Reading the interface between a minibinder and a NUDIX domain, one mutant at a time

The target is a NUDIX domain-containing protein from unclassified Phenylobacterium; the sequence may be one domain of it. The binder is an 81-residue helical minibinder. In this document, everything said about structure and binding is computed, not observed in an experiment.

Target sequence: MTASSDSAGLLVFRRRGAGLELLLVHPGGPFWRGKDEQAWSFPKGRIEAGEAPLAAARREFQEETGLSVKGDLIELTPVKRPGRGHVFCWLVEADLDLGAAHSNSFELKGRSNKSRAFPEIDTFAYSAPALALKRIHTSLRPVLGEALHRLGWSGPA

Starting design: MTFEELLFELTDRAMKALREDPDRAEEVVRELRELAAALDAAANAPGTPRDERKRLLKLLDFARDFVDFALEEIRERRRAQ

This is the structural model for those sequences.
């Protein structure tokens, strides 16, 4: 099963004046509360059996944000994560209304009717390149680095 | 105890240990890795229903992300000592 640990996602960017911004997401729940640096990701998820990587990226984006994106795609180099599969990623330009974004809830049930529920994503944010590089999880930083190069970014935001 | 119940308990225990004792936190992380391996095996077992497989894989992804977070926290606390 080549796709059992592979994942795919969309890295959305927008241009505001001379500025460039990238859409990152912060995981919900008490474990990541107050953790900003190296905690963020882009919308992505596991590729299902028989699913093309781009189809998985679009499906996961919609499932994780409630939004859909159209536009020209730039395919990035897949990044292998140690002990996991590859992360496939496409760049796409969109200026999304993040007020319309929705996250599914994750629930973890313990014994004796204990449970813990929280949104899978608690923050959707466009971040300028320097901030995005600080925020993104270290294992995904190469994806963001290639994205910024392909988008023509050459220095601090 | 189900996989989900064990995951709940181990993450709770790991968070407490991360605040108090990085060596104990590392021991709990090893238990979480064992749980992740068991989740992976169960999700890929022949005959696992599709809905159950999806749930097991969500739990697996959560466990792996938590392990990555916890290991980085342990490294940071050890550097600060």
């Amino acid at each position: 099963m080549t796709a059992s640990s592979d994942s795919a996602g969309l890295l959305v960017f927008r241009r505001r004046g001379a500025g460039l911004e990238l859409l990152l997401v912060h995981p919900g729940g008490p474990f990541w509360r107050g953790k900003d640096e190296q905690a963020w990701s882009f919308p992505k998820g596991r590729i299902e059996a028989g699913e093309a990587p781009l189809a998985a990226a679009r499906r996961e984006f919609q499932e994780e944000t409630g939004l859909s994106v159209k536009g020209d795609l730039i395919e990035l180099t897949p990044v292998k994560r140690p002990g996991r599969g590859h992360v496939f990623c496409w760049l796409v330009e969109a200026d999304l209304d993040l007020g319309a974004a929705h996250s599914n809830s994750f629930e973890l049930k313990g014994r004796s009717n204990k449970s813990r529920a929280f949104p899978e994503i608690d923050t959707f944010a466009y971040s300028a390149p320097a901030l995005a590089l600080k925020r993104i999880h270290t294992s995904l930083r190469p994806v963001l680095g290639e994205a910024l190069h392909r988008l023509g970014w050459s220095g601090p935001a | 105890m189900t996989f989900e119940e064990l995951l709940f308990e181990l993450t709770d225990r790991a968070m407490k240990a991360l605040r108090e004792d990085p060596d104990r936190a590392e021991e709990v992380v090893r238990e979480l890795r064992e749980l992740a391996a068991a989740l992976d095996a169960a999700a890929n077992a022949p005959g696992t229903p599709r809905d159950e497989r999806k749930r097991l894989l969500k739990l697996l992804d959560f466990a792996r992300d938590f392990v990555d977070f916890a290991l980085e926290e342990i490294r940071e606390r050890r550097r600060a000592q």

The starting design lays helix 1 and helix 3 against the target. Helix 1 runs along the target's strand residues 107 to 111, where Glu4 meets Leu108 and Lys109, and reaches the loop at Phe31. Helix 3 crosses the target's arginines: Asp61 pairs with Arg46, and Asp65 and Asp68 with Arg84. Phe62, Phe66 and Phe69 cover the target's Phe31 and Trp32. This design is the first baseline. Each mutant is built on the current baseline and replaces it only if it ranks better. Every mutation is in the binder.

What happens when Glu4 to Asp on helix 1 is combined with Lys58 to Arg and Phe62 to Glu on helix 3?
Result: Predicted binding is improved, and this mutant becomes the baseline. Asp4 keeps Glu4's contacts with the target's Leu108 and Lys109, including a hydrogen bond to the Lys109 backbone. Arg58 keeps the salt bridge with Glu120 and adds packing on Phe106. Glu62 gives up Phe106, Leu108 and Phe118 but stays on Phe31 and hydrogen bonds to Trp32. The whole pose shifts, so no single mutation can be credited.

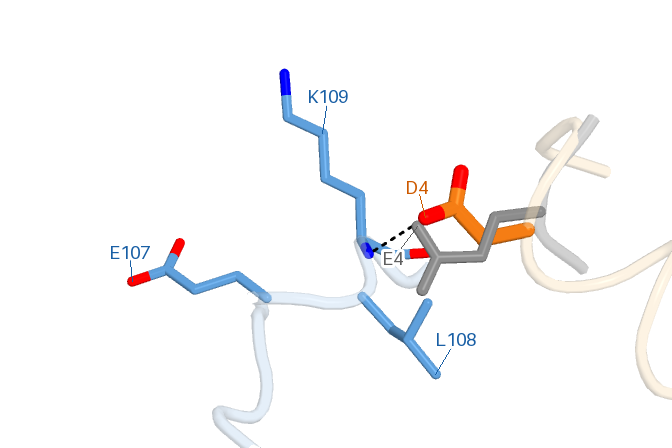
Glu4 to Asp near the target's Glu107, Leu108 and Lys109, with the old side chain gray, the new one orange and the target blue. Throughout, dashed lines are the polar contacts of just the one model drawn; the description keeps to bonds found in a majority of the models.

Can helix 1 take Asp4 to Phe and Leu7 to Lys, together with Arg58 to Phe on helix 3?
Result: The combination is predicted to be strongly deleterious, and the baseline stays. Asp4 held Leu108 and Lys109 of the target; Phe4 hardly meets them and has no hydrogen bond. Lys7 still lies on Phe31, as Leu7 did. Phe58 touches Phe106 and Glu120 but cannot form Arg58's salt bridge. Loss of charge at 4 and 58 probably contributes, though the shares are unknown.

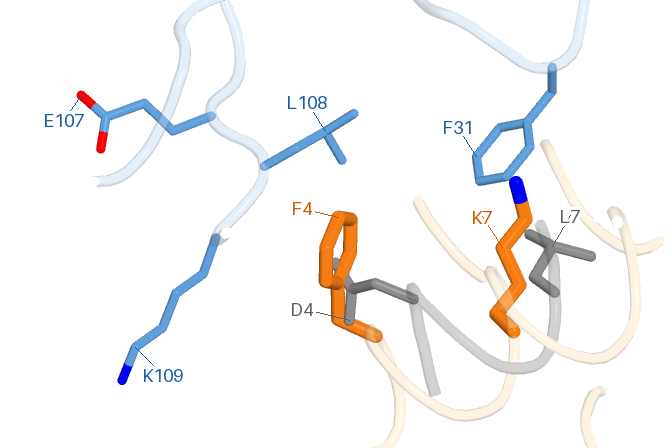
Asp4 to Phe and Leu7 to Lys near the target's Phe31, Leu108 and Lys109.

How does helix 3 respond to Arg58 to Phe, Asp61 to Leu and Asp65 to Glu?
Result: This mutant ranks far worse in predicted binding, so the baseline is kept. In the baseline, Arg58 pairs with the target's Glu120, Asp61 with Arg46, and Asp65 with Arg81 and Arg84. The mutant has no reliable modelled placement, so its new contacts cannot be read. Removing the charge that faces Arg46 is one plausible cause among three.

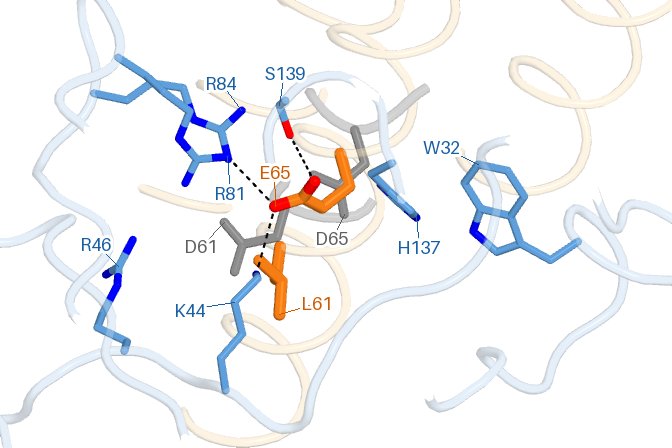
Asp61 to Leu and Asp65 to Glu near the target's Arg46, Arg81, Arg84 and His137.

What do Leu7 to Ile on helix 1 and Glu52 to Tyr and Arg64 to Tyr on helix 3 do together?
Result: Predicted binding is reduced, and the baseline is unchanged. Ile7 stays on the target's Phe31 and adds Pro30. Tyr52 loses Glu52's salt bridge with Lys109. Tyr64 still packs on Arg84, without the like charge Arg64 brought near Arg46 and Arg84. The pose also moves, and Asp4 trades its Lys109 contacts for a salt bridge with Arg116. That displacement may matter more than any one swap.

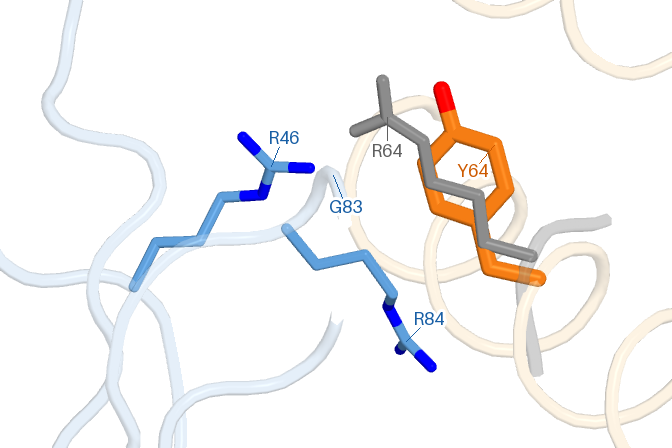
Arg64 to Tyr near the target's Arg46, Gly83 and Arg84.

Would Asp4 to Ser and Thr11 to Glu on helix 1, with Asp61 to Gln on helix 3, be tolerated?
Result: The mutant is predicted to be far worse, and the baseline remains. Asp4 contacts the target's Leu108 and Lys109, Thr11 only grazes Phe31, and Asp61 pairs with Arg46. With the three mutations the model finds no dependable pose. Ser and Gln are both uncharged, so lost attraction to Lys109 and Arg46 is a reasonable suspicion, not a proven cause.

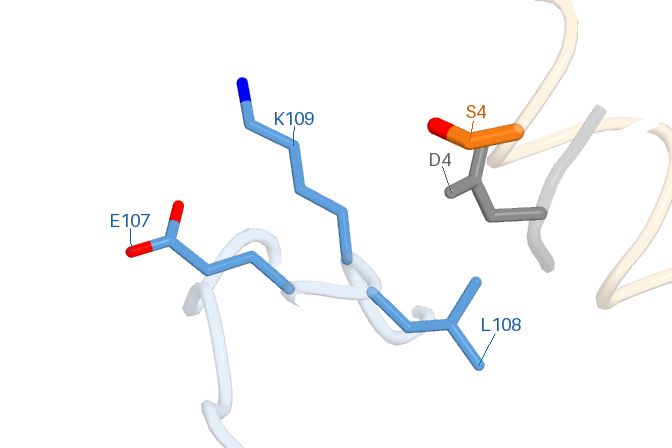
Asp4 to Ser near the target's Glu107, Leu108 and Lys109.

What follows from Ala42 to Lys on helix 2, with Glu62 to Phe and Arg64 to Lys on helix 3?
Result: Predicted binding drops, and the baseline stays. Position 42 has no steady target contact before or after. Phe62 covers more of the target, namely Phe31, Trp32, Phe106 and Phe118, but loses Glu62's hydrogen bond to Trp32. Lys64 still packs on Arg84 and gains a hydrogen bond to the Gly83 backbone. The contacts do not explain the result clearly; a shift in pose, which costs Thr2 its hydrogen bond to the Lys109 backbone, may be involved.

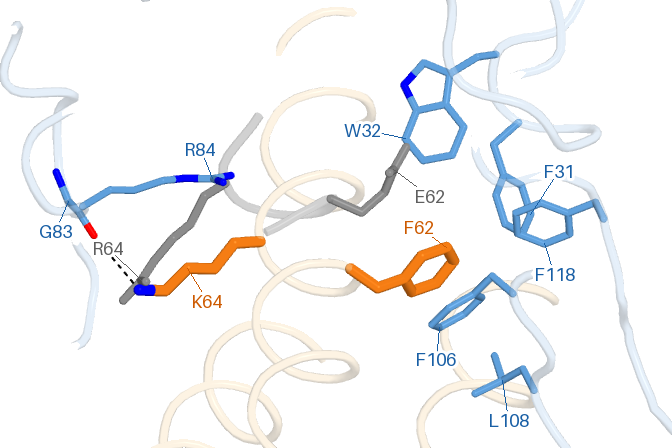
Glu62 to Phe and Arg64 to Lys near the target's Phe31, Trp32, Arg84 and Phe106.

Does helix 3 need its acids at Asp68 to Asn and Glu73 to Ala?
Result: This pair is predicted to be strongly deleterious, so the baseline holds. Asp68 forms a salt bridge with the target's Arg84 and packs on His137, while Glu73 hydrogen bonds to Gln38. The mutant has no trustworthy placement. Asn68 is neutral and cannot pair with Arg84 by charge, which may contribute, but the two mutations are not separated.

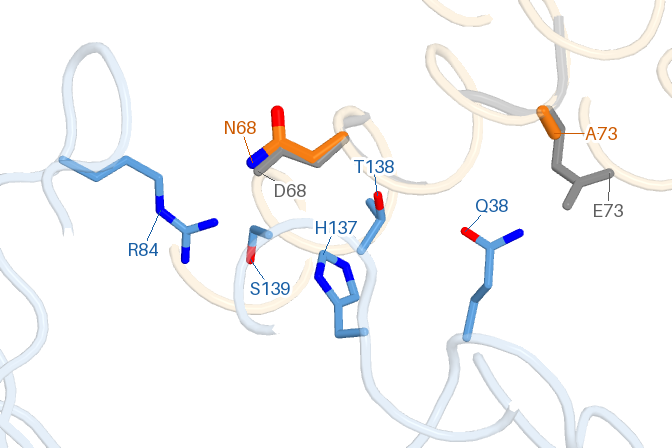
Asp68 to Asn and Glu73 to Ala near the target's Gln38, Arg84 and His137.

What if two phenylalanines are replaced, Phe8 to Leu on helix 1 and Phe66 to Gln on helix 3?
Result: The mutant ranks better in predicted binding and becomes the new baseline. Leu8 keeps Phe8's packing on the target's Pro30 and Phe31. Gln66 keeps the contact with Trp32 and adds hydrogen bonds to the Phe31 backbone and to Lys35. A polar side chain that can both pack and hydrogen bond may suit this mixed patch, though the two mutations arrive together.

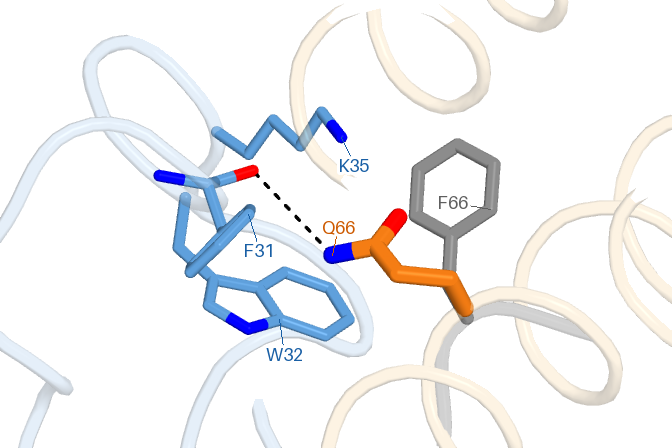
Phe66 to Gln near the target's Phe31, Trp32 and Lys35.

Do new ring side chains help at Thr11 to His on helix 1 and Phe69 to Tyr on helix 3?
Result: Predicted binding is essentially unchanged, so the baseline is kept. His11 turns Thr11's light touch into packing on the target's Phe31 and hydrogen bonds to its backbone and to Lys35. Tyr69 keeps Phe69's contacts with Trp32, Lys35 and Gln38. Meanwhile Gln66 loses its contacts with Phe31 and Trp32, which may offset the gains.

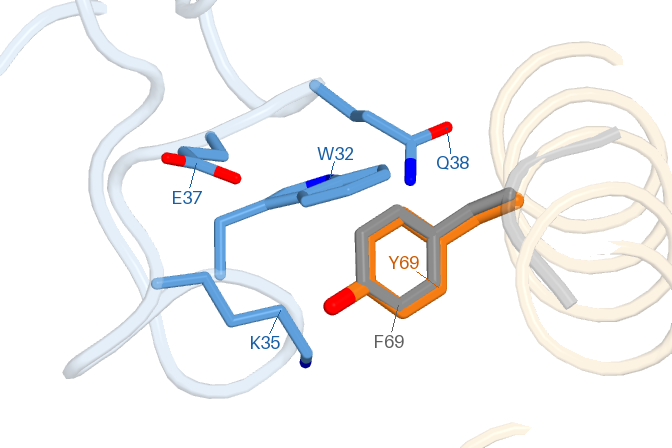
Phe69 to Tyr near the target's Trp32, Lys35 and Gln38.

How do Leu8 to Met on helix 1 and Phe69 to Tyr on helix 3 compare with the baseline?
Result: They are predicted to be neutral together, and the baseline stays. Met8 packs on the target's Pro30 and Phe31 just as Leu8 does, and Tyr69 again matches Phe69 on Trp32, Lys35 and Gln38. Similar size and greasiness at 8, and a retained aromatic ring at 69, probably explain the small effect.

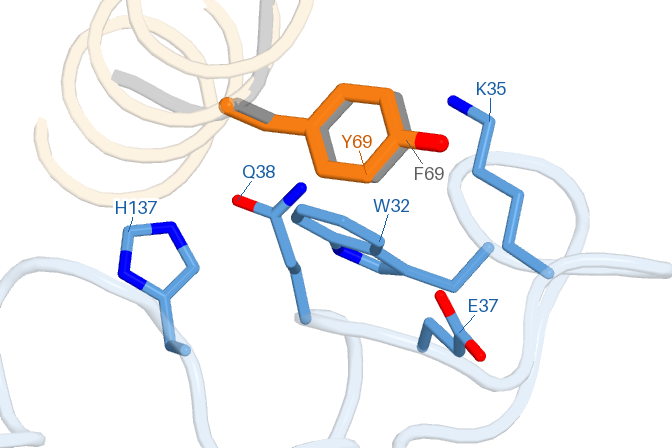
Phe69 to Tyr near the target's Trp32, Lys35, Gln38 and His137.

Is there room on helix 3 for Leu57 to Phe and Glu73 to Asn?
Result: The mutant ranks about level with the baseline in predicted binding, and the baseline is retained. Phe57 lies on the target's Arg46, as Leu57 does, and Asn73 keeps Glu73's hydrogen bond to Gln38. Keeping both contacts plausibly accounts for the neutral outcome.

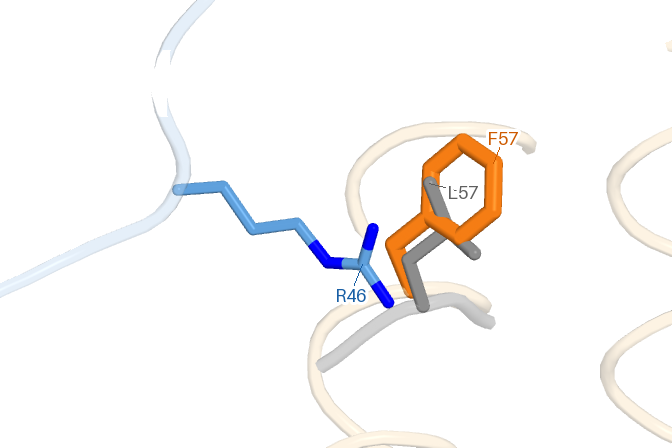
Leu57 to Phe near the target's Arg46.

Can larger or greasier side chains serve at Thr2 to Trp in the first loop, with Asp61 to Trp and Glu62 to Leu on helix 3?
Result: Predicted binding is strongly reduced, and the baseline stands. Thr2 hydrogen bonds to the target's Lys109 backbone, Asp61 pairs with Arg46 and Arg84, and Glu62 packs on Phe31 and Trp32 and hydrogen bonds to Trp32. No reliable pose remains for the mutant. Loss of the negative charges at 61 and 62 is a likely factor, but the bulk at 2 could also count.

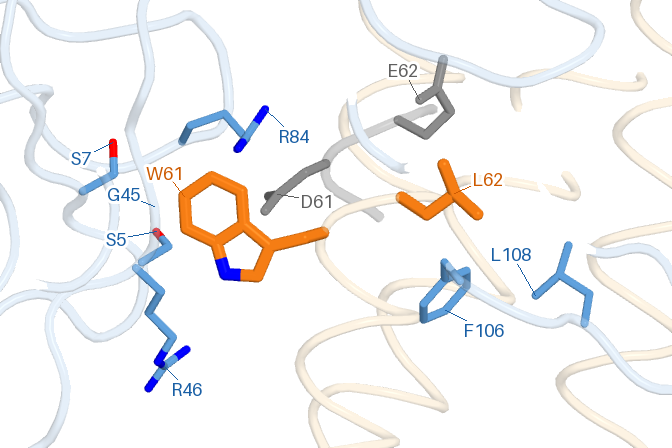
Asp61 to Trp and Glu62 to Leu near the target's Arg46, Arg84, Phe106 and Leu108.

What happens on swapping two acids, Asp4 to Trp on helix 1 and Asp65 to Lys on helix 3?
Result: The pair is predicted to be highly deleterious, and the baseline is kept. Trp4 packs on the target's Lys109 and Phe118 but loses Asp4's hydrogen bond to the Lys109 backbone. Lys65 touches Trp32 and His137, while Asp65's salt bridge with Arg84 is gone. Placing a positive charge in this arginine-rich area is probably unfavorable.

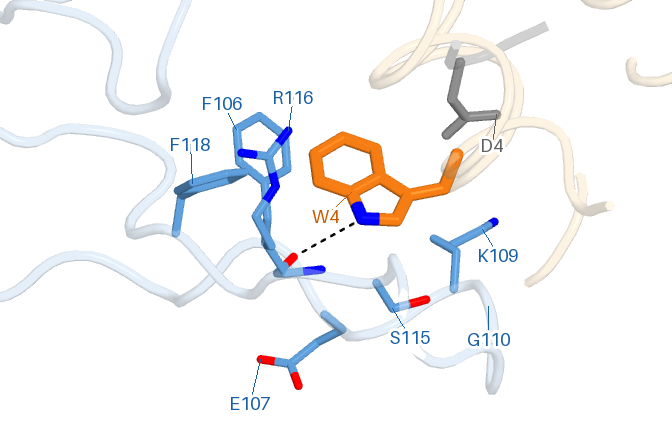
Asp4 to Trp near the target's Lys109, Arg116 and Phe118.

Would a more aromatic helix 3, with Glu62 to Phe, Gln66 to Phe and Phe69 to Tyr, fit better?
Result: It ranks worse in predicted binding, so the baseline remains. Phe62 packs on the target's Phe31 and Phe106 but drops Trp32, and Phe66 keeps Trp32 but loses the hydrogen bonds to Lys35 and the Phe31 backbone. Tyr69 stays on Trp32 and Gln38. Since Phe69 to Tyr sits in two neutral mutants, the lost polar contacts at 62 and 66 are the likelier cause.

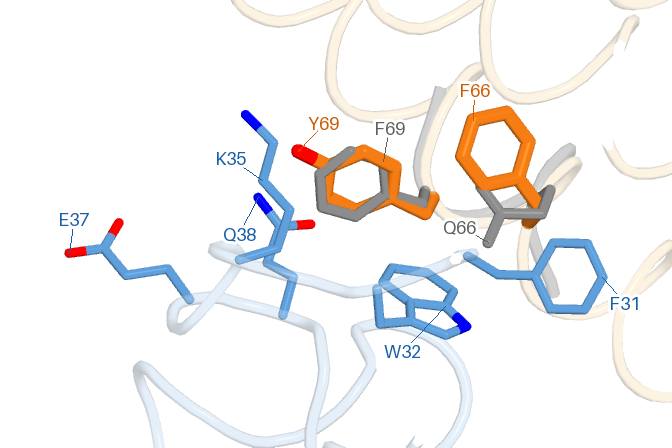
Gln66 to Phe and Phe69 to Tyr near the target's Phe31, Trp32, Lys35 and Gln38.

What do Lys54 to Glu, Arg58 to Ala and Leu59 to Met do on helix 3?
Result: Predicted binding is reduced, and the baseline is not replaced. Lys54 and Arg58 form salt bridges with the target's Glu48 and Glu120; Glu54 and Ala58 have no steady contact. Leu59 only grazes Leu108, and Met59 loses even that. Losing two opposite-charge pairs plausibly explains the decline, without showing which matters more.

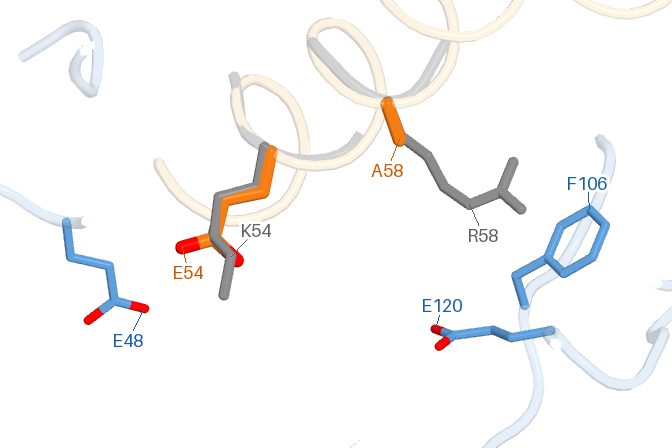
Lys54 to Glu and Arg58 to Ala near the target's Glu48, Phe106 and Glu120.

Can helix 3 accept Glu62 to Leu with Phe69 to Asn?
Result: The mutant is predicted to be worse, and the baseline stays. Leu62 retains the target's Phe31 but loses Trp32 and its hydrogen bond. Asn69 retains Trp32 but no longer packs on Lys35 or Gln38. The smaller, polar Asn probably covers less surface than Phe, though position 62 may be equally responsible.

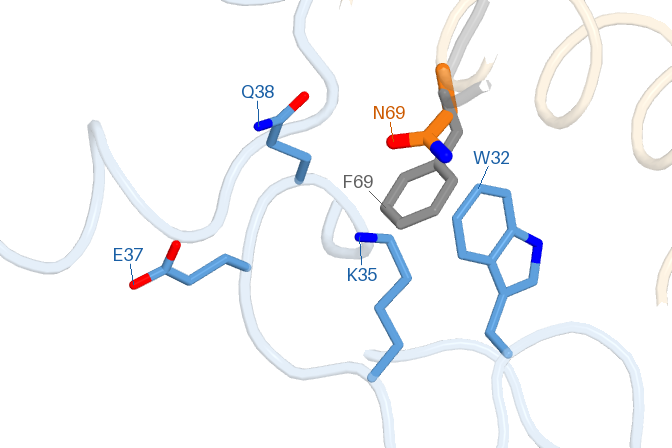
Phe69 to Asn near the target's Trp32, Lys35 and Gln38.

How much changes with Leu59 to Val and Gln66 to Met on helix 3?
Result: There is no real change in predicted binding, so the baseline is kept. Val59, like Leu59, makes only slight contact with the target. Met66 packs on Phe31 but loses Gln66's hydrogen bonds and its hold on Trp32. Leu7 and Leu8 gain contact with Leu108, which may compensate.

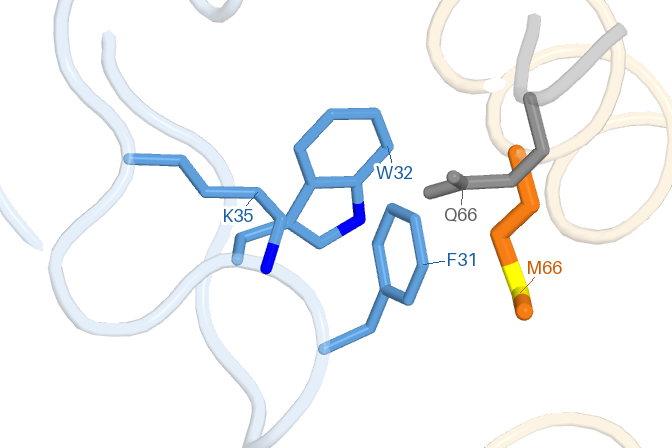
Gln66 to Met near the target's Phe31, Trp32 and Lys35.

What do two charges on helix 1, Thr11 to Lys and Met15 to Asp, bring?
Result: The pair is predicted to be beneficial, and this mutant becomes the baseline. Lys11 packs on the target's Phe31 and hydrogen bonds to the Pro30 backbone, where Thr11 made only light contact. Asp15 replaces Met15's packing on Lys35 with a salt bridge. Opposite charge at Lys35 is a plausible source of the gain, but Lys11 may share in it.

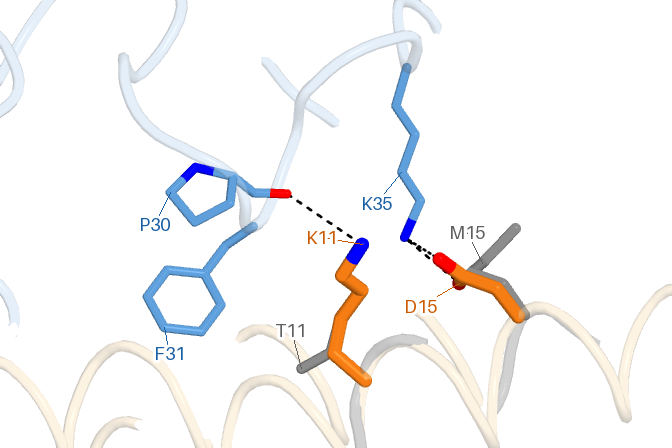
Thr11 to Lys and Met15 to Asp near the target's Pro30, Phe31 and Lys35.

Does helix 3 lose anything with Glu52 to Ala and Asp68 to Glu?
Result: The mutant is predicted to be neutral, and the baseline stays. Ala52 gives up Glu52's salt bridge with the target's Lys109. Glu68 keeps Asp68's salt bridge with Arg84 and adds a hydrogen bond to Ser139. The new contact may balance the lost one.

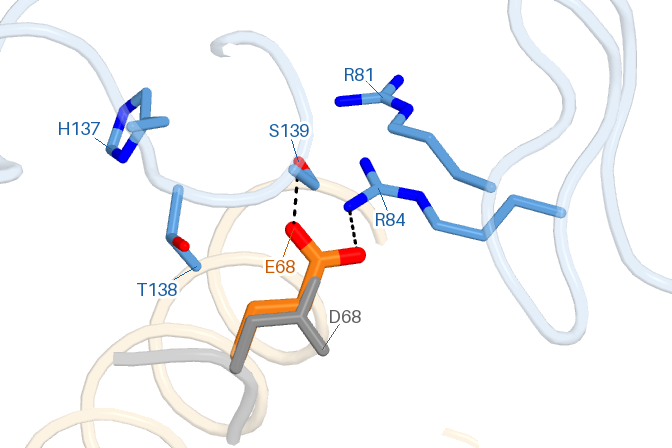
Asp68 to Glu near the target's Arg84, His137 and Ser139.

The best design overall is therefore the mutant with Lys11 and Asp15, which also carries Asp4, Leu8, Arg58, Glu62 and Gln66. It is predicted to bind far better than the starting design.

Final design: MTFDELLLELKDRADKALREDPDRAEEVVRELRELAAALDAAANAPGTPRDERKRLLRLLDEARDQVDFALEEIRERRRAQ

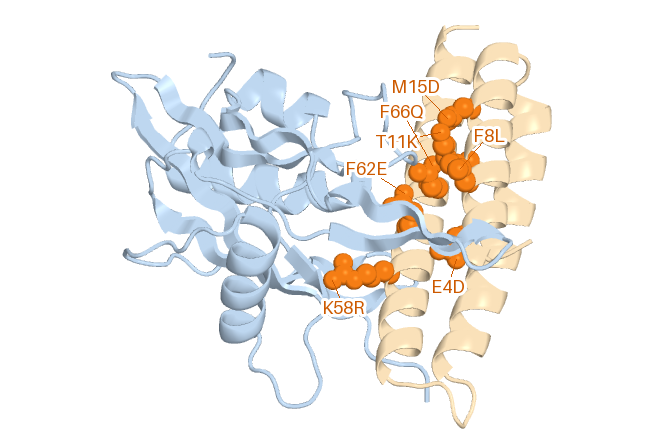
The whole final complex, with the target pale blue, the binder pale orange and the side chains that differ from the start shown as orange spheres.

What does this target want from a binder? The predictions favor acids facing its basic residues. Asp4 serves Lys109, and Phe, Ser and Trp there all appear in far worse mutants. Asp61 and Asp65 face the arginines, and every replacement tried at either sits in a far worse mutant. At 68 an acid looks useful: Glu is tolerated, while Asn falls in a failing pair. Asp15 suits Lys35. Basic residues at 54 and 58 match Glu48 and Glu120. All these mutations came in combinations, so each lesson is a tendency.

Around Phe31 and Trp32, the predictions favor side chains that pack while keeping polar contacts. Glu62 fits this pattern, and Phe or Leu there appears only in weaker-ranked mutants. Gln66 does too, although Met is tolerated. Position 8 accepts Leu or Met, and 69 seems to want an aromatic ring, Phe or Tyr. Glu52 looks dispensable, at least beside Glu68. What to avoid, on these predictions, is greasy bulk in place of the acids, positive charge near Arg84, and the assumption that more contact means better predicted binding.